# Variants of a minibinder against a bacterial nucleotidyltransferase family protein

Target, the nucleotidyltransferase family protein: MAIPPIQDDLREFLRLLGAKGARFLLVGGYAVNYYGYVRATGDMDVWVGPSAENAERVAAAIREFGFDVPELSPELFTDPDAVVRMGERPFRIEVLTTISGVAFDECYEKRVVEHLGDTEVPFISLDHLKTNKRAAGRPKDRADVHELSARRRRRTP

Starting minibinder, 85 residues: SIEELLDRAVARIAAVMEEIVREGVREEEAQRRIDAAKREVRRRYGFRAKGLNLYRVMDGGRVRYKYVALLKMGERTFVVLIPVG

The predicted pose of the binder on its target:
């Protein structure tokens, strides 16, 4: 499988998360592109582990990335009802604490780690991505599941 | 969808912030425009702006701006962080 192109500023954010020791997964459109269903995506969706310790590390990464502002508190990254959005398309990042149908620790254990130079890029597994998309249930999510299921059959020996 | 409404709300806020920075308006006028943007975003898109702040940041002798919007709809909280200019 081929890692999708990641713009340099977005790649720097992933590097900062890794440098702070944060636990995270790429989900959404970037994960769909990784598994071979290539489509346009405007967001890099980053799912972070919701522990208080990880929340501190995520907040530190975002501050160093360029958003050292009072509104950015670690509590945002333990709140299942909060989404942090950085930037605007085509270089927009969304940081999420929950996604539909899956639990972070289980998905993190099964993660697929790729490398883009010296940057580790952990993806949600294909099976968990499909579970998430089925649970989310939007028309684009159902389309993604359909295409990911067709590609899985082609790749299964 | 909430995502589409959020995009529209953020686009309107961004336009207001860019005008404030470009025109160099005084703090009192900037606050009036920000307050009007909060009302418009609520009326048109349904988001309650619990915070909408413009920050001036010095970086190596250059002035940069960024804004933070803290928007709520129902139980959901959206924290939007955007550099200006």
């Amino acid at each position: 499988m081929a890692i999708p192109p990641i713009q340099d500023d977005l790649r720097e954010f992933l590097r900062l998360l890794g440098a702070k020791g944060a636990r995270f997964l790429l989900v959404g459109g970037y994960a769909v592109n990784y598994y071979g269903y290539v489509r346009a995506t405007g967001d890099m969706d980053v799912w972070v582990g919701p522990s208080a310790e990880n929340a501190e590390r995520v907040a530190a990464a975002i501050r160093e990335f360029g958003f050292d502002v009072p509104e950015l508190s670690p509590e945002l990254f333990t709140d299942p009802d909060a989404v942090v959005r950085m930037g605007e398309r085509p270089f927009r990042i969304e940081v999420l604490t929950t996604i539909s149908g899956v639990a972070f620790d289980e998905c993190y254990e099964k993660r697929v780690v790729e490398h883009l130079g010296d940057t580790e890029v952990p993806f949600i597994s294909l099976d968990h991505l499909k579970t998430n998309k089925r649970a989310a249930g939007r028309p684009k999510d159902r389309a993604d599941v359909h295409e990911l299921s067709a590609r899985r059959r082609r790749r299964t020996p | 969808s909430i995502e589409e409404l959020l995009d529209r709300a953020v686009a309107r806020i961004a336009a207001v912030m860019e005008e404030i920075v470009r025109e160099g308006v005084r703090e009192e006028e900037a606050q009036r425009r920000i307050d009007a943007a909060k009302r418009e975003v609520r009326r048109r898109y349904g988001f309650r702006a619990k915070g909408l702040n413009l920050y001036r940041v010095m970086d190596g002798g250059r002035v940069r701006y960024k804004y933070v919007a803290l928007l709520k709809m129902g139980e959901r909280t959206f924290v939007v962080l955007i550099p200006v200019g």

The site centres on a target strand, A82 to M86, which pairs with binder strand 3 through backbone hydrogen bonds. Binder helix 1 faces target R85, R89 and R92, while strands 1 and 2 meet the target loop from G66 to E71. All structures and outcomes here are computed predictions, untested by experiment.

Each design is made from, and compared with, the best so far, called the working design. Residues belong to the binder unless labelled as the target's.

Design 1. V79L lengthens a strand 3 valine that rests against target L76 and V84. The predicted result is improved binding. Leucine keeps those contacts and the backbone pairing and also reaches target E71 and L72, probably filling the space between strand and loop more fully. V79L is carried forward.

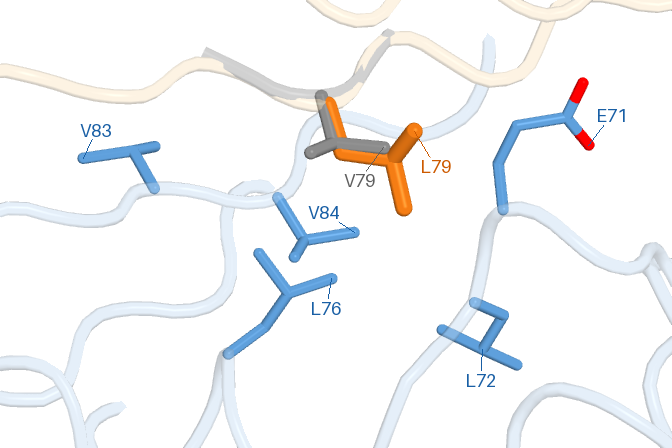
V79L beside target E71, L72, L76 and V84, with the old side chain gray, the new one orange and target residues blue. Each close-up shows one of several predicted models, with close polar atoms joined by dashes; the description keeps to bonds found in a majority of the models.

Design 2. D7L replaces a helix 1 aspartate that forms salt bridges with target R85, R89 and R92. The variant is modelled as an impaired binder. Leucine only grazes target R85 and R92, and a nonpolar group presumably suits this positive patch poorly. D7 stays.

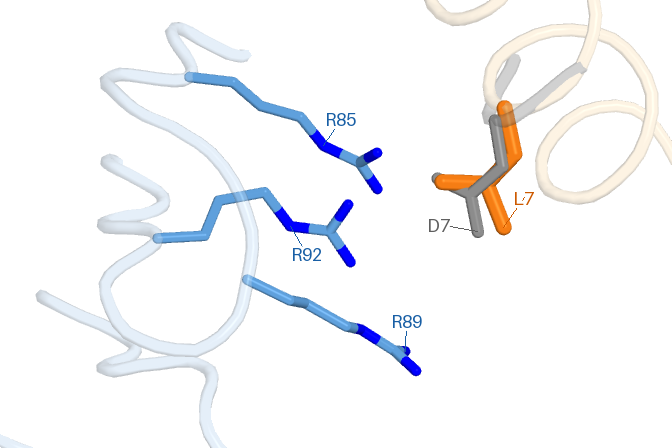
D7L with target R85, R89 and R92.

Design 3. L81P alters a strand 3 leucine that lies against target F67 and M86 and shares backbone hydrogen bonds with target R85 and G87. The interface is likely far worse than that of the working design. No reliable bound arrangement emerges. Proline lacks an amide hydrogen and fits strands badly, so it probably disrupts the pairing. L81 stays.

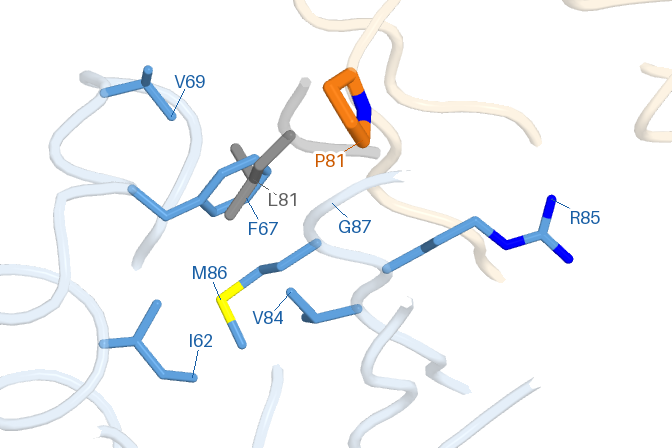
L81P with target F67, R85, M86 and G87.

Design 4. L6A shortens a helix 1 leucine that leans on target R85. Poorer binding is predicted. Alanine hardly reaches the arginine, suggesting that leucine's cover of its aliphatic stem matters, even though F78 now contacts it. L6 stays.

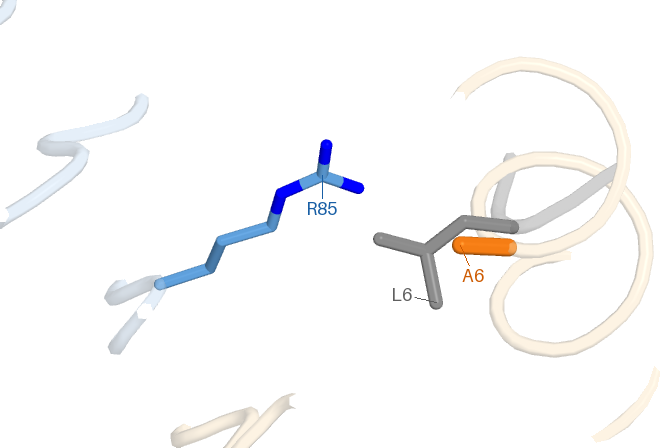
L6A with target R85.

Design 5. E3Y/Y67N/E75K changes helix 1, strand 2 and a loop. E3 forms a salt bridge with target R138 but sits near the like-charged target E94; Y67 and E75 merely brush target E88 and D81, respectively. The variant is modelled as a roughly equivalent binder. K75 gains a salt bridge to target D81, while Y3 makes only glancing contacts and N67 no steady ones. Gains and losses may cancel, and the working design stands.

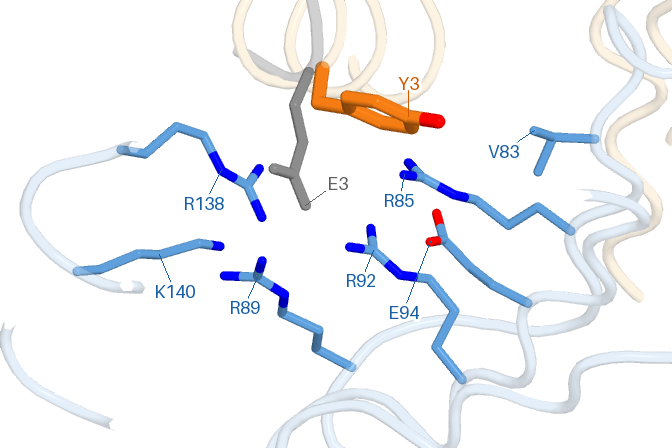
E3Y with target V83, R85, E94 and R138.

Design 6. D7N/K72R/E75R alters the arginine-bound aspartate, a strand 2 lysine with no steady contact, and the loop glutamate near target D81. The interface is likely about equal to that of the working design. N7 hydrogen-bonds to target R85 and R92, and neither new arginine engages firmly, so a neutral polar group may substitute for the charge at position 7. None is carried forward.

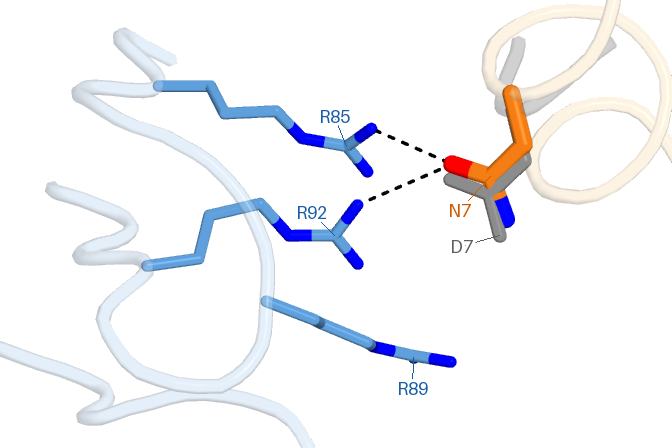
D7N with target R85, R89 and R92.

Design 7. D7V/Y55N/V68H changes D7 and two residues facing the target loop. Y55, on strand 1, covers target V69, P70 and E71, hydrogen-bonding to the last; V68, on strand 2, touches target V69 and E71. Much poorer binding is predicted. H68 adds a hydrogen bond to target E71, but V7 and N55 lose steady contact. Losing both the salt bridges and the aromatic cover probably outweighs that gain. The set is dropped.

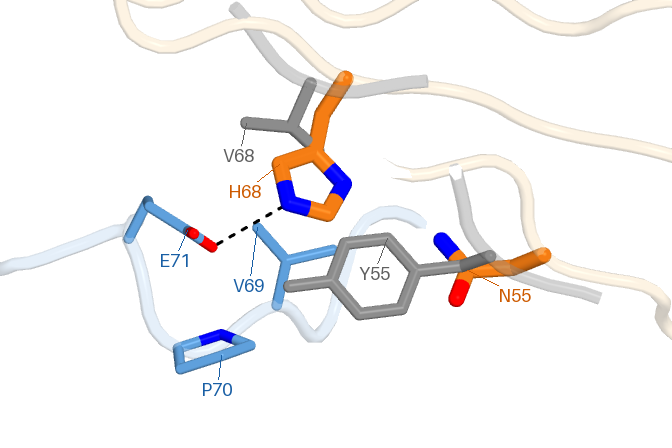
V68H and Y55N with target V69, P70 and E71.

Design 8. A14P/L81F/I82L alters a helix 1 alanine that skims target E88, the leucine against target F67 and M86, and its neighbour against target G87 and E88. The variant is modelled as a severely impaired binder. F81 adds contacts with target V69 and V84, but L82 loses target G87 and P83 loses target F67. Proline may distort the helix, or phenylalanine may crowd its neighbours; the causes cannot be separated. None is kept.

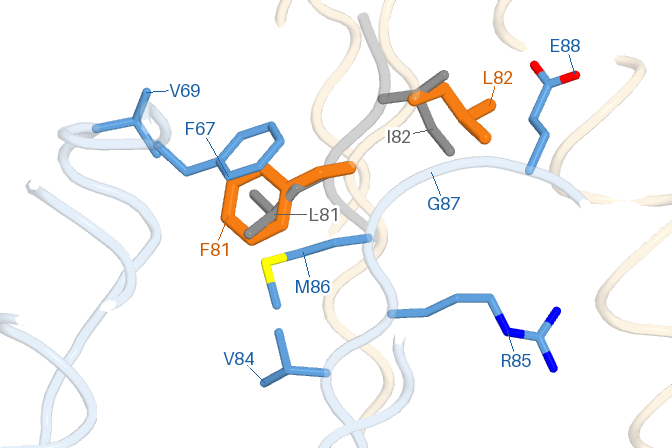
L81F and I82L with target F67, V69, M86, G87 and E88.

Design 9. D7Y/A14H/L79V changes the arginine-bound aspartate, the alanine near target E88, and the leucine reaching target E71 and L72. The interface is likely worse than that of the working design. H14 hydrogen-bonds to target E88, but Y7 forms no salt bridges and V79 gives up the added reach. Designs 1 and 2 suggest that both losses contribute. The working design stands.

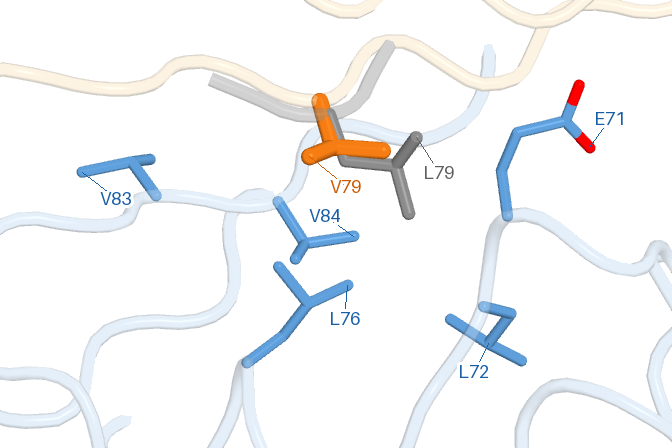
L79V with target E71, L72, L76 and V84.

Design 10. E3L/D7I/V80L replaces both helix 1 carboxylates that pair with target arginines, plus a strand 3 valine grazing target R85. Much poorer binding is predicted. L80 settles against target R85 as L6 leaves it, while L3 scarcely meets the target and I7 has no steady contact. Leaving the arginines without polar partners is a plausible cause. The set is dropped.

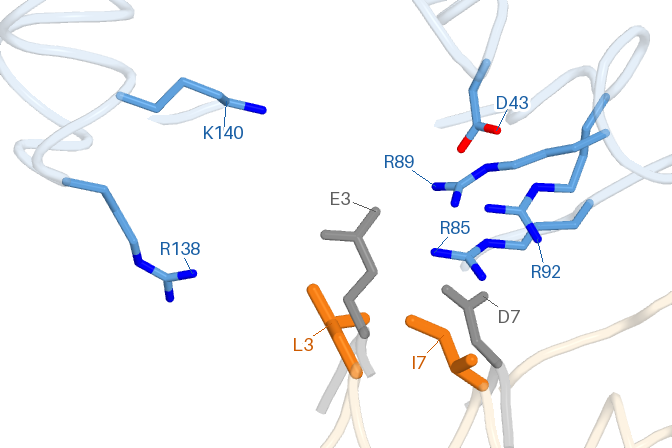
D7I and E3L with target R85, R89, R92 and R138.

Design 11. D7W puts a large aromatic group in place of the aspartate bridging target R85, R89 and R92. The variant is modelled as an impaired binder. Tryptophan can stack on arginine, but here it only brushes target R92, apparently too little to replace the salt bridges. D7 stays.

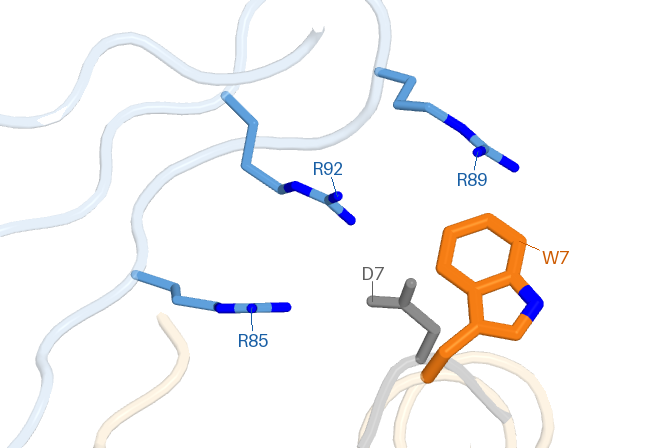
D7W with target R85, R89 and R92.

Design 12. V68A trims the strand 2 valine touching target V69 and E71. The interface is likely better than that of the working design. Alanine retains only target E71, and K66 now meets target V69. The contacts do not clearly explain the gain, though a smaller residue may let the target loop settle. V68A is carried forward.

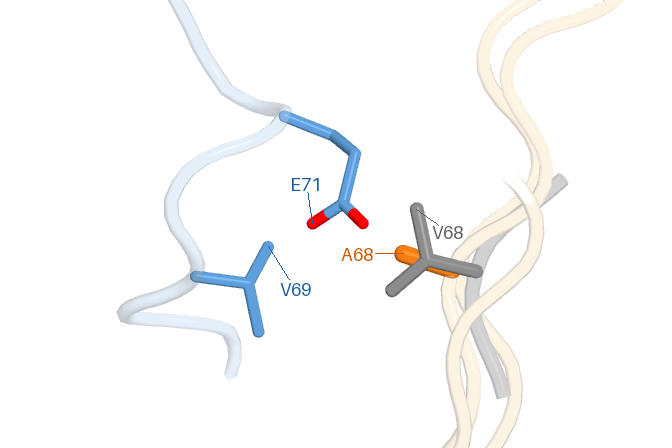
V68A with target V69 and E71.

Design 13. A14T/E18R/G51A changes two helix 1 residues and a strand 1 glycine, none in steady contact with the target. Improved binding is predicted. R18 forms a salt bridge with target E88, T14 lightly touches that glutamate, and A51 rests against target E71. The new charge pair and packing may both help, but no mutation is tested alone. All three are carried forward.

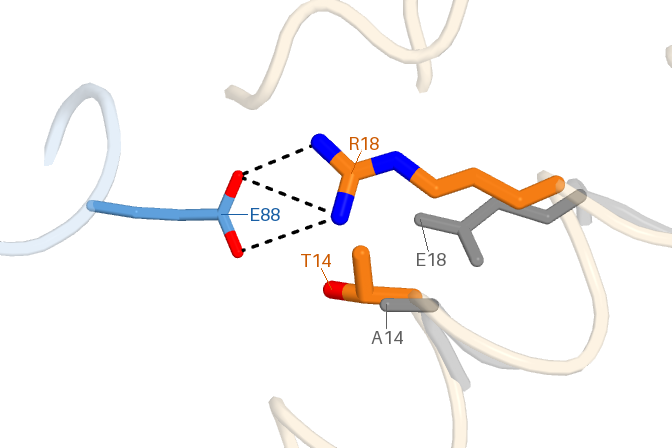
E18R and A14T with target E88.

Design 14. L6F/N53R/T77Y alters the leucine on target R85, a strand 1 asparagine hydrogen-bonded to target E71, and a strand 3 threonine that touches target A82 and pairs with the backbone of target D81 and V83. The variant is modelled as an impaired binder. F6 and Y77 gain contacts with target V83 and L76, respectively. However, R53 loses the hydrogen bond, Y77 the pairing with target D81, and D7 its bridge to target R92. The added bulk may displace these polar contacts. None is kept.

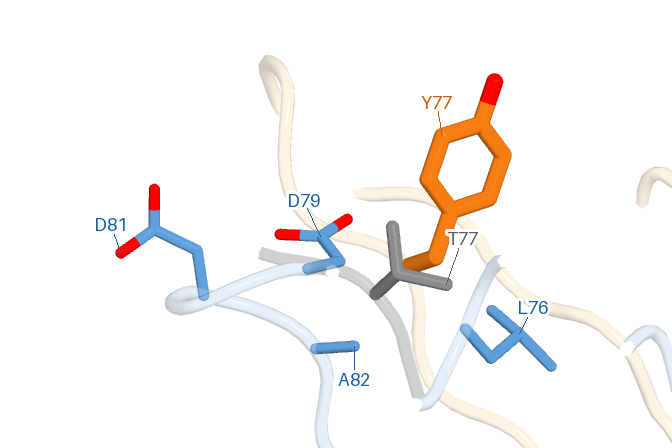
T77Y with target L76, D79, D81 and A82.

Design 15. N53S/L79E/L81I changes the same asparagine, the leucine among target E71, L72, L76 and V84, and the leucine on target F67 and M86. The interface is likely far worse than that of the working design. S53 preserves the hydrogen bond, I81 trades target M86 for target V69, and E79 lies close to the like-charged target E71. Repulsion and burial of a carboxylate in a largely nonpolar pocket are plausible causes, though not isolated. The set is dropped.

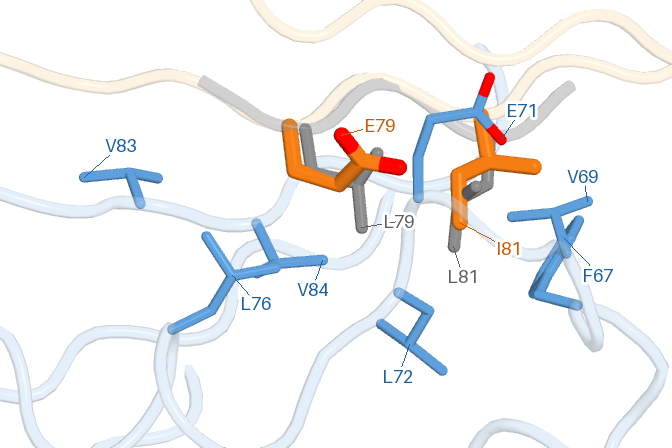
L79E and L81I with target F67, V69, E71, L76 and V84.

The best overall is design 13, which carries A14T/E18R/G51A/V68A/V79L. It is predicted to bind far better than the starting design, and its interface is modelled with confidence.

Final sequence: SIEELLDRAVARITAVMREIVREGVREEEAQRRIDAAKREVRRRYGFRAKALNLYRVMDGGRVRYKYAALLKMGERTFLVLIPVG

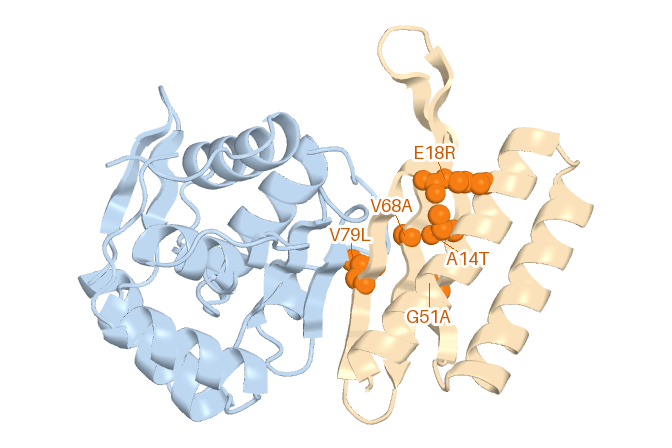
The final complex, with the target pale blue, the binder pale orange and side chains that differ from the start as orange spheres.

For this target, the predictions favor an intact strand 3, paired to the target backbone through positions 77, 79 and 81. Leucine is preferred at 79, against target L72, L76 and V84, and at 81, against target F67 and M86. On helix 1, they favor leucine at 6 over target R85, and aspartate, or perhaps asparagine, at 7 among the target arginines. The target loop around E71 is best met by Y55, a hydrogen-bonding residue at 53 and a small alanine at 68. T14, R18 and A51 are favored as a group.

The predictions disfavor nonpolar or aromatic residues at 7, alanine at 6 and proline at 81. On the weaker evidence of combined mutations, they also disfavor a negative charge at 79, proline within helix 1 and bulky residues at 53 and 77.